An arginine stands beside a row of glutamates on one strand of the target, an iron-sulphur cluster biosynthesis protein from Thermoactinomycetaceae. That strand, a short helix and the neighbouring loops form a largely acidic site, bound here by an antibody Fv. All structures and binding effects described below come from computation, and none has been measured in a laboratory.

Target sequence: MSIKIHIDDQAAEALLEKRPEESAALRLAVMNEGCGCGGDIWFEMNWDLPQVDDLQIEEAGVRIILDLKSQEYLEKELFLHYTPEKDAFSLKSRNQIYLHHIHL

Starting antibody: VH: EVQLVQSGAEVKKPGESLKISCKGSGYTFTSNDIGWVRQMPGKGLEWMGFIDFLTSWTNYAPSFQGQVTISADKSISTAYLQWSSLKASDTAMYYCARRSLKLKIYAYDSWGQGTLVTVSS VL: DIQMTQSPSSLSASVGDRVTITCRASQSISSLLAWYQQKPGKAPKLLIYAASSLQSGVPSRFSGSGSGTDFTLTISSLQPEDFATYYCQQWYSSPYTFGQGTKVEIK

A model of the two together, with the target as the first chain:
Amino acid sequence: MSIKIHIDDQAAEALLEKRPEESAALRLAVMNEGCGCGGDIWFEMNWDLPQVDDLQIEEAGVRIILDLKSQEYLEKELFLHYTPEKDAFSLKSRNQIYLHHIHL
Amino acid sequence: EVQLVQSGAEVKKPGESLKISCKGSGYTFTSNDIGWVRQMPGKGLEWMGFIDFLTSWTNYAPSFQGQVTISADKSISTAYLQWSSLKASDTAMYYCARRSLKLKIYAYDSWGQGTLVTVSS
Amino acid sequence: DIQMTQSPSSLSASVGDRVTITCRASQSISSLLAWYQQKPGKAPKLLIYAASSLQSGVPSRFSGSGSGTDFTLTISSLQPEDFATYYCQQWYSSPYTFGQGTKVEIK
Repeated sequence: MSIKIHIDDQAAEALLEKRPEESAALRLAVMNEGCGCGGDIWFEMNWDLPQVDDLQIEEAGVRIILDLKSQEYLEKELFLHYTPEKDAFSLKSRNQIYLHHIHL
Repeated sequence: EVQLVQSGAEVKKPGESLKISCKGSGYTFTSNDIGWVRQMPGKGLEWMGFIDFLTSWTNYAPSFQGQVTISADKSISTAYLQWSSLKASDTAMYYCARRSLKLKIYAYDSWGQGTLVTVSS
Repeated sequence: DIQMTQSPSSLSASVGDRVTITCRASQSISSLLAWYQQKPGKAPKLLIYAASSLQSGVPSRFSGSGSGTDFTLTISSLQPEDFATYYCQQWYSSPYTFGQGTKVEIK
């Protein structure tokens, strides 16, 4: 039903520093190429403006948004981490890595 | 200047409905939310929830979920707090407050004057 | 839910005293803590945001410190207008809970 996202303190601080404007939220999106007949899917994470019907999550001072389609591809408990040495974010669950080495 | 003006004090009986208002002025509402805070007589502050004016997204404290309705009319920059059936235990001061739009501020930086709601038979 | 516990619940002090109020979170909240002042019959007023940042228009005798679970509001030299109740509030995770308050009274 709802998605819980754990954001470590370093990730939260980095996201707030990088946010391009006060109304921007962090969009998690499932991308799909081709006809949908088993084509590639991948995840993206980037700044975007909230839209009507977005699921919104607020945790550790960070607003995260997902459209209705993307919610179906994500597990209900996620972890967002930041690696300062690489200036990169990762998103994972207990079962899989959704995003690795994302730069914002 | 940022101002939040709340509707006037209410004296009600148990079982009656009530909708109180909070009208904002002096700021841009596009990345803004209005929270509601309860203060029972002689007690501290209790966070009830908020509404985001851009998307109408609401977030409730668990103890208030299903007990009140938070809503907004963006065209007149007004947030509302609503009960379908008041109880005597709803007697309290109710504040609205605005969360700052600045990137590094997580706080209620502007507050309404409060609306005293008295529920008694 | 994150519980916020203030200490002390009340204190008596004289004008000119240094006053220290603490707020403890039941889990780490990073620096996502606000401090408010409330006088009888009035709405709360923001003093400190982000644990240590002074809100515009707030006198410099107010300061905040801390990170993680332990936070402090300090009034370096208490003034007559500072007799009030002080609340902390965490902004880490909903519900955005307040501490129970600390009443500062004239001695």

Residues are numbered sequentially along each chain, and the antibody's are labelled heavy or light. At the start, heavy Asp33 and Asp52 form salt bridges with target Arg63, while heavy Arg99 pairs with target Glu58. Heavy Leu54, Thr55 and Trp57 cover the surface from target Pro50 to Glu58, and light Tyr92 rests against target Ala60.

## Variant 1: heavy 99 and 102

With heavy p.Arg99Asn and p.Lys102Trp, predicted binding is far weaker than in the starting design. The model cannot place this antibody reliably, so its new contacts are unknown. Asparagine cannot reproduce the salt bridge from heavy Arg99 to target Glu58, and tryptophan puts a bulky ring where heavy Lys102 only grazes target Glu22. Removing positive charge beside an acidic surface is a plausible cause.

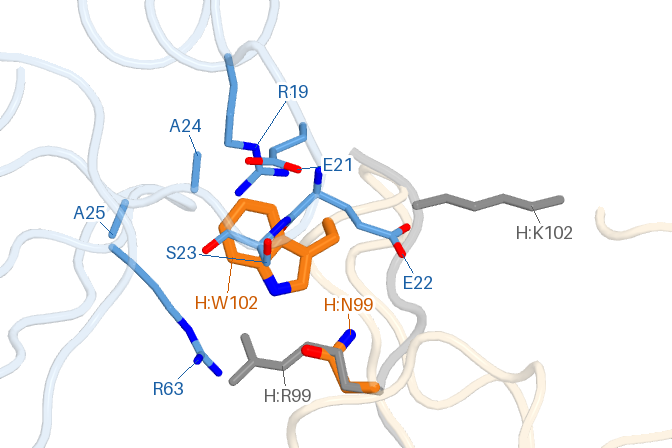
Heavy p.Arg99Asn and p.Lys102Trp are overlaid on the earlier pose near target Glu22 and Arg63, with old side chains gray, new ones orange and target residues blue. Only one of the repeated predictions is pictured each time, with dashes for its possible hydrogen bonds; a bond that most other predictions lack is treated as absent in the text.

## Variant 2: heavy 30 and 31

Heavy p.Thr30Ile with p.Ser31Lys is predicted to perform on par with the starting design, which is retained. Neither residue at heavy 30 makes a lasting contact. Heavy Ser31 brushes target Glu22 and Ser23, and lysine brushes only Ser23, so the added charge finds no partner.

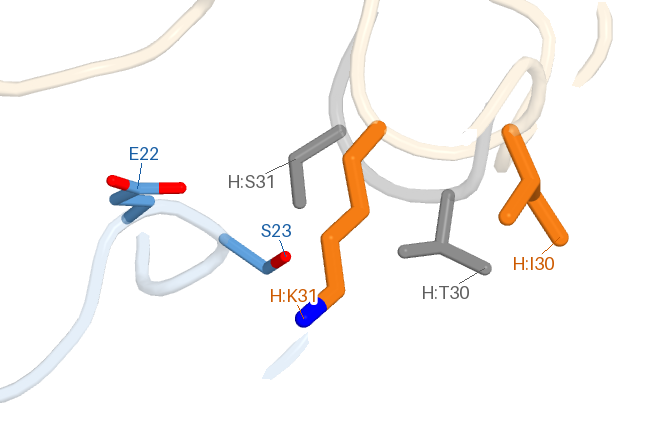
Heavy p.Thr30Ile and p.Ser31Lys are shown with target Glu22 and Ser23.

## Variant 3: heavy 30 and 105

For heavy p.Thr30Gly with p.Ile105Phe, predicted binding is up, and this becomes the best design so far. Heavy 30 remains out of contact. In CDR-H3, phenylalanine just reaches target Leu16, which isoleucine does not, and heavy Leu101 settles against target Arg63. An aromatic ring suits a leucine neighbour, but so faint a contact does not fully explain the gain.

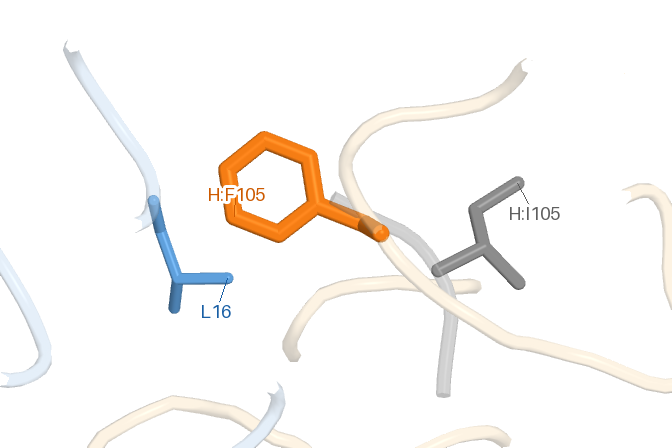
Heavy p.Ile105Phe is shown with target Leu16.

## Variant 4: heavy 57 and 102

With heavy p.Trp57Asp and p.Lys102Glu, modelled binding is far weaker than in the best design so far, and no dependable complex emerges. Heavy Trp57 lies across target Gln56, Glu58 and Arg63; aspartate gives up that broad surface and brings negative charge toward Glu58. Heavy Lys102 has no steady contact, although reversing its charge may add repulsion at a distance.

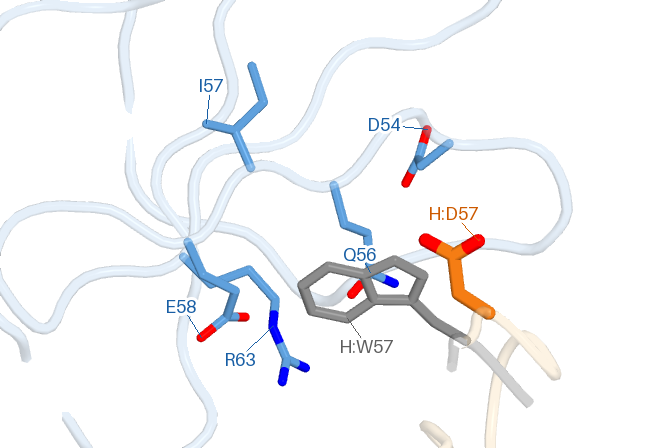
Heavy p.Trp57Asp is shown with target Gln56, Glu58 and Arg63.

## Variant 5: heavy 57 and 104

Heavy p.Trp57Asp with p.Lys104Trp is predicted to perform far worse than the best design so far. Again the antibody's position is uncertain. Heavy Lys104 only skims target Leu16, Glu17 and Arg19, though a large ring may fit poorly there. The loss of heavy Trp57, shared with the previous variant, is the simpler explanation.

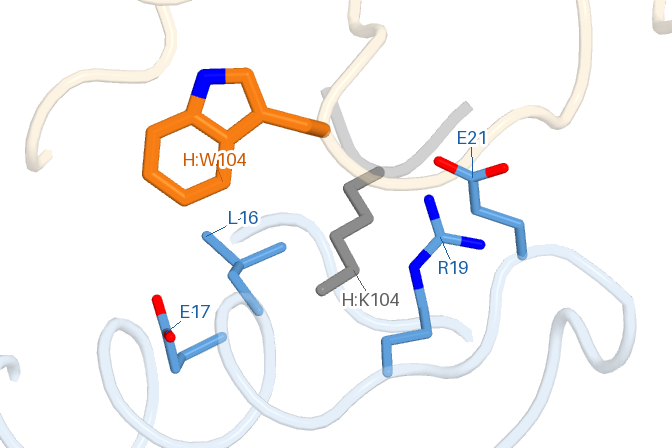
Heavy p.Lys104Trp is overlaid on the earlier pose beside target Leu16, Glu17 and Arg19.

## Variant 6: heavy 55 and 57

For heavy p.Thr55Ser with p.Trp57Tyr, predicted binding is down. Serine preserves threonine's packing on target Pro50 and hydrogen bond to Gln56, and also touches Gln51. Tyrosine packs against target Gln56 and hydrogen-bonds to its backbone, but loses tryptophan's contact with Glu58 and Arg63. The smaller ring probably covers too little of the strand, although contacts elsewhere also rearrange.

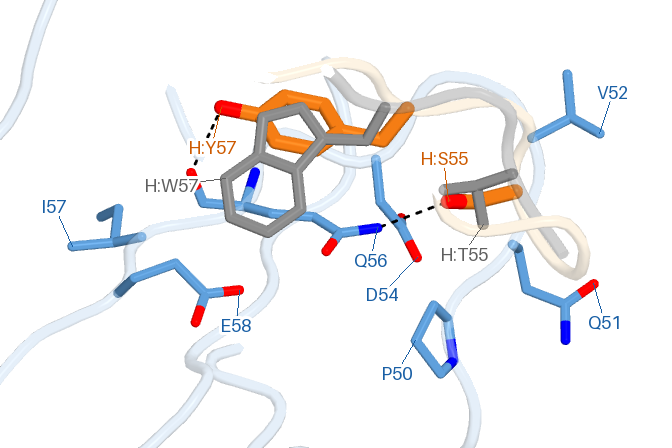
Heavy p.Thr55Ser and p.Trp57Tyr are shown with target Pro50, Gln51, Gln56 and Glu58.

## Variant 7: heavy 55 and light 30

With heavy p.Thr55Ala and light p.Ser30Phe, computed binding is far weaker than in the best design so far. No trustworthy arrangement is found. Alanine lacks the hydroxyl that links heavy Thr55 to target Gln56. Light Ser30 makes no stable contact, but phenylalanine could crowd the nearby target helix. Either substitution may be responsible.

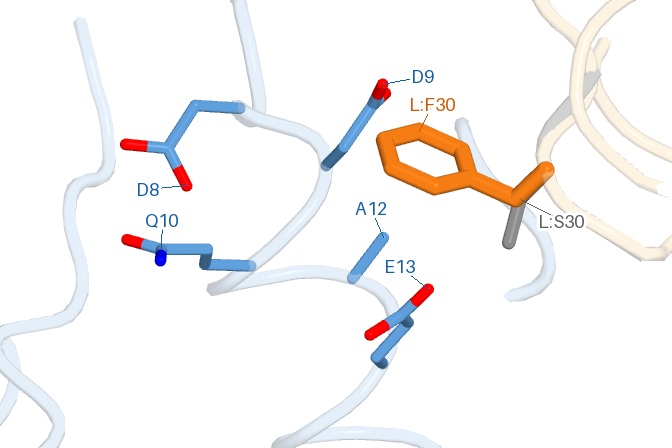
Light p.Ser30Phe is overlaid on the earlier pose near target Asp9, Ala12 and Glu13.

## Variant 8: heavy 55 and light 32

Heavy p.Thr55Asn with light p.Leu32His is predicted to perform worse than the best design so far. Asparagine keeps the hydrogen bond to target Gln56 but loses the packing on Pro50, and heavy Leu101 leaves target Arg63. Histidine touches target Ala60 as leucine does. Both substitutions increase polarity beside nonpolar target residues, which may account for the decline.

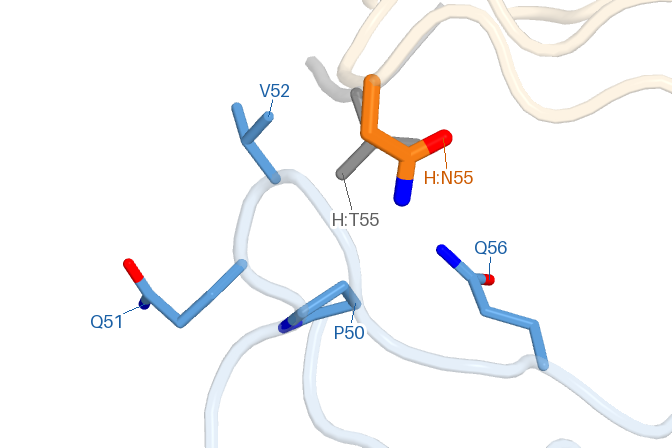
Heavy p.Thr55Asn is shown with target Pro50 and Gln56.

## Variant 9: heavy 101 and 103

For heavy p.Leu101Asp with p.Leu103Asp, predicted binding is down. Both leucines form backbone hydrogen bonds with target Arg19, and heavy Leu101 also packs on target Arg63. After substitution, the backbone of heavy Asp101 bonds to target Ser23, while heavy Asp103 merely grazes target Glu22. The antibody shifts, pulling heavy Trp57 off target Arg63 and light Leu32 off target Ala60. Added carboxylates probably sit poorly beside this acidic loop.

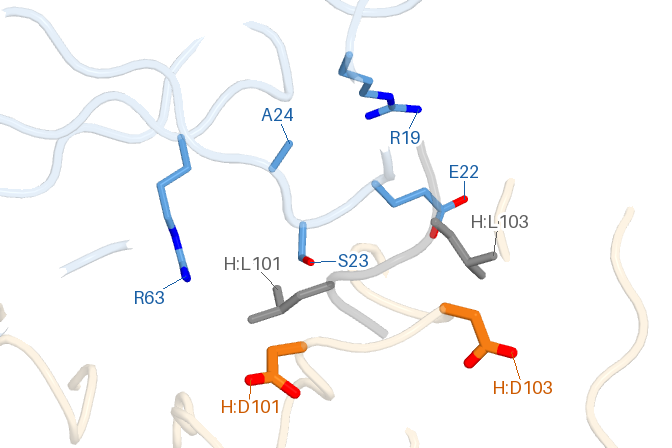
Heavy p.Leu101Asp and p.Leu103Asp are shown with target Arg19, Glu22, Ser23 and Arg63.

## Variant 10: heavy 106 and light 92

With heavy p.Tyr106Pro and light p.Tyr92Arg, predicted binding is stronger than in the best design so far, and both substitutions are carried forward. Light Arg92 keeps tyrosine's packing and backbone hydrogen bond with target Ala60. It adds salt bridges to target Asp9 and Glu59 and a hydrogen bond to the backbone of Ile7, so its long, charged side chain links helix and strand.

Heavy Pro106 packs against target Leu16, whereas the tyrosine only brushes the region around target Gly61. Heavy Phe105 gains contact with target Glu17, and heavy Phe50 with target Glu58 and Arg63. Both substitutions plausibly contribute.

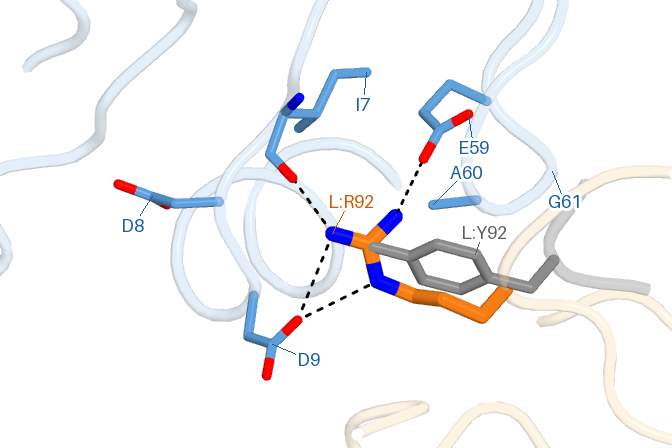
Light p.Tyr92Arg is shown with target Ile7, Asp9, Glu59 and Ala60.

## Variant 11: heavy 99 and 104

Heavy p.Arg99Asn with p.Lys104Pro is predicted to perform worse than the best design so far. Asparagine makes no steady contact, forfeiting the salt bridge to target Glu58. Heavy Lys104 now hydrogen-bonds with target Glu17 and Arg19, but proline, with neither an amino group nor a backbone NH, only skims Leu16 and Arg19. Either loss could explain the result.

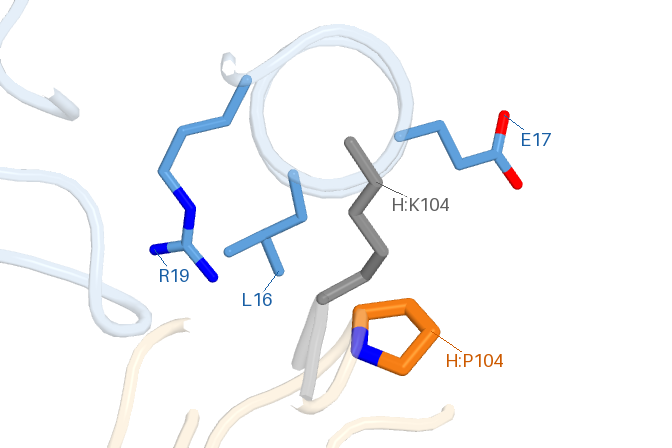
Heavy p.Lys104Pro is shown with target Leu16, Glu17 and Arg19.

## Variant 12: heavy 105 and light 92

For heavy p.Phe105Tyr with light p.Arg92Ser, predicted binding is down. Tyrosine preserves the packing on target Leu16 and Glu17 and adds a hydrogen bond to Glu17. Serine keeps only the backbone bond with target Ala60, losing arginine's links to Ile7, Asp9 and Glu59. This points to the light-chain substitution as the likelier cause.

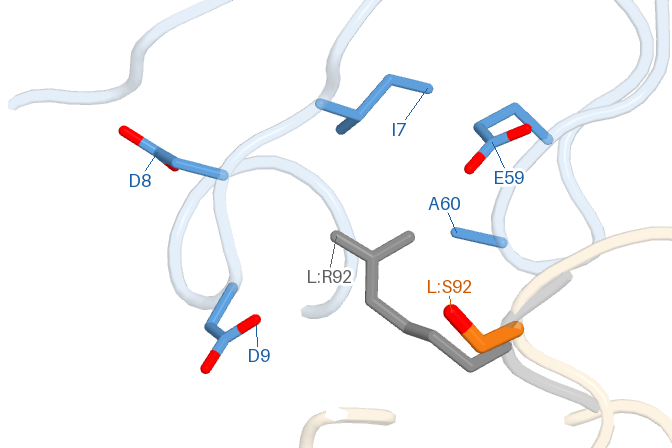
Light p.Arg92Ser is shown with target Ile7, Asp9, Glu59 and Ala60.

## Variant 13: heavy 99 and light 96

With heavy p.Arg99Lys and light p.Tyr96Met, modelled binding is about as strong as in the best design so far, which is retained. Lysine maintains the salt bridge to target Glu58 and, like arginine, lies close to the positive target Arg63. Methionine packs on target Glu58 without tyrosine's hydrogen bond. Alongside the asparagine variants, this suggests that charge is what matters at heavy 99.

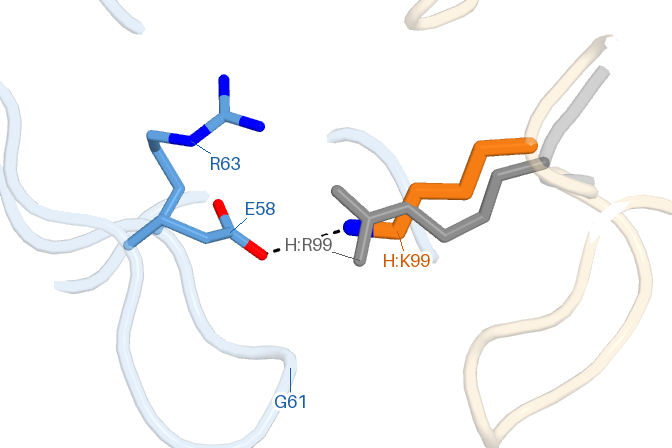
Heavy p.Arg99Lys is shown with target Glu58 and Arg63.

## Variant 14: heavy 31 and light 93

Heavy p.Ser31Arg with light p.Ser93Phe is predicted to perform better than the best design so far and takes its place. Heavy Ser31 has no steady partner, whereas arginine forms a salt bridge with target Glu21, a pairing lysine misses in variant 2. Phenylalanine turns serine's glancing contact with target Glu59 into packing, as glutamate's methylene groups can support a ring. Heavy Pro106 and light Tyr96 also engage target Gly61. The gain cannot be assigned to one substitution.

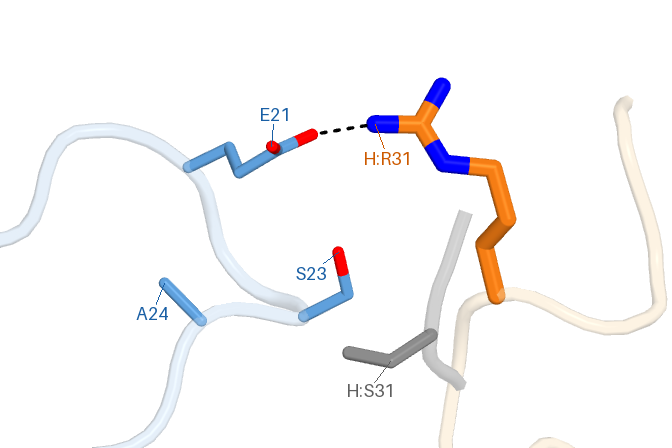
Heavy p.Ser31Arg is shown with target Glu21 and Ser23.

## Variant 15: heavy 100 and light 93

For heavy p.Ser100Asp with light p.Phe93Asp, predicted binding is sharply down. Light Asp93 replaces the packing on target Glu59 with a close approach of like charges. Heavy Asp100 loses serine's faint contact with target Glu22, and the salt bridge from heavy Arg31 to target Glu21 disappears. Repulsion at either position is plausible.

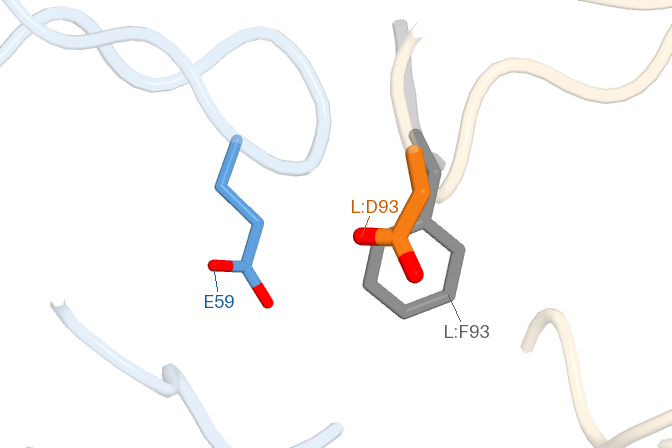
Light p.Phe93Asp is shown with target Glu59.

## Variant 16: heavy 100 and light 30

With heavy p.Ser100Asn and light p.Ser30Arg, computed binding is far weaker than in the best design so far, and the complex cannot be modelled reliably. Light Ser30 now fits against target Asp9 and Glu13 and hydrogen-bonds to the latter. Arginine offers a complementary charge but, like phenylalanine earlier, may be too large. Heavy Ser100 hardly touches the target, yet both of its replacements accompany large losses, so it may help shape CDR-H3.

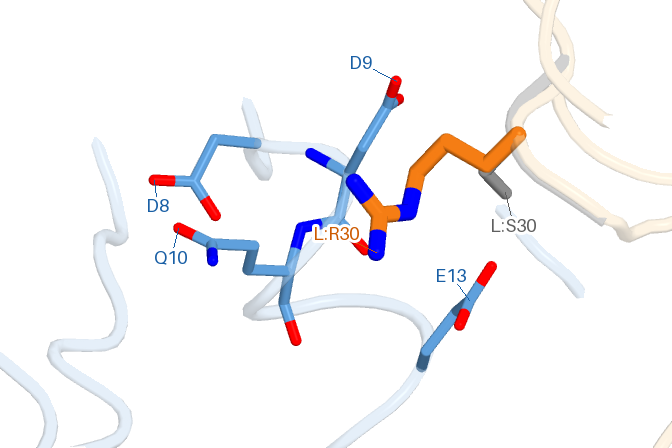
Light p.Ser30Arg is overlaid on the earlier pose near target Asp9 and Glu13.

## Variant 17: heavy 32 and 106

Heavy p.Asn32Ala with p.Pro106Ala is predicted to perform far worse than the best design so far. Heavy Ala106 loses proline's packing on target Leu16 and Gly61, and heavy Phe50 leaves target Arg63. Proline may both fill this space and stiffen the loop. Neither residue at heavy 32 has a lasting target contact, though an effect within the antibody remains possible.

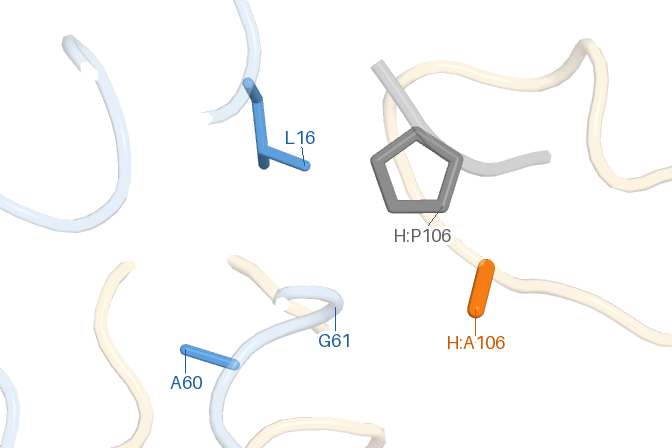
Heavy p.Pro106Ala is shown with target Leu16, Ala60 and Gly61.

## Variant 18: light 28 and 93

For light p.Ser28Pro with p.Phe93Tyr, predicted binding is essentially flat, and neither is adopted. Proline gives up serine's hydrogen bond to target Asp9, which appears dispensable. Tyrosine packs on target Glu59 as phenylalanine does, suggesting that either ring serves.

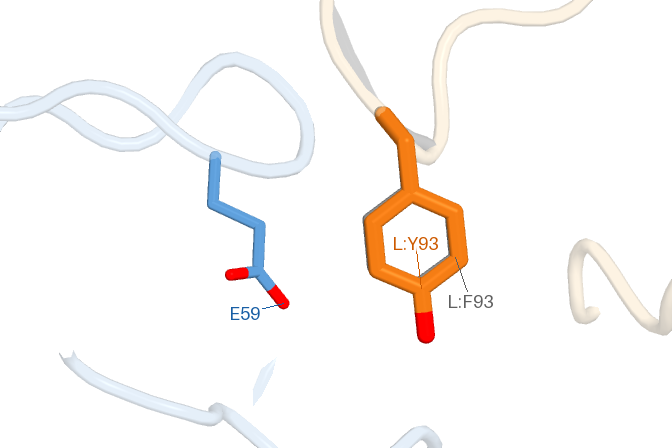
Light p.Phe93Tyr is shown with target Glu59.

## The resulting design

Variant 14 is the best overall, with a confidently modelled interface and far better predicted binding than the starting antibody. It carries heavy p.Thr30Gly, p.Ser31Arg, p.Ile105Phe and p.Tyr106Pro, together with light p.Tyr92Arg and p.Ser93Phe.

Final antibody: VH: EVQLVQSGAEVKKPGESLKISCKGSGYTFGRNDIGWVRQMPGKGLEWMGFIDFLTSWTNYAPSFQGQVTISADKSISTAYLQWSSLKASDTAMYYCARRSLKLKFPAYDSWGQGTLVTVSS VL: DIQMTQSPSSLSASVGDRVTITCRASQSISSLLAWYQQKPGKAPKLLIYAASSLQSGVPSRFSGSGSGTDFTLTISSLQPEDFATYYCQQWRFSPYTFGQGTKVEIK

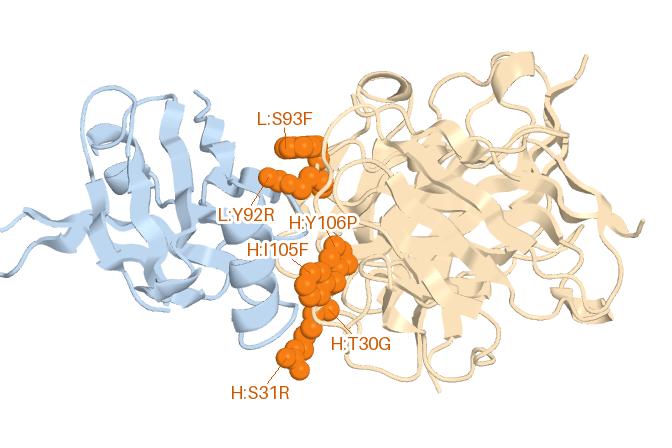
The final complex is shown with the target pale blue, the antibody pale orange and the side chains that differ from the start as orange spheres.

## What the target asks of a binder

Because the substitutions come in pairs, preferences at individual positions are inferences. The predictions favor positive side chains that reach specific target carboxylates: arginine at light 92 for Asp9 and Glu59, arginine or lysine at heavy 99 for Glu58, and arginine at heavy 31 for Glu21. Heavy Asp33 and Asp52, never varied, supply the opposite charge for target Arg63.

Around these pairs, the predictions favor close packing. Heavy Trp57 covers the target strand, heavy Phe105 and Pro106 meet target Leu16, and an aromatic ring at light 93 rests on target Glu59. Heavy Thr55 and Lys104 combine packing with hydrogen bonds, while serine is the safest choice at light 30 and heavy 100.

The changes to avoid are new acidic residues facing the target's carboxylates, loss of charge at heavy 99 or light 92, smaller side chains at heavy 57 or 106, and bulk at light 30, even when that bulk carries a positive charge.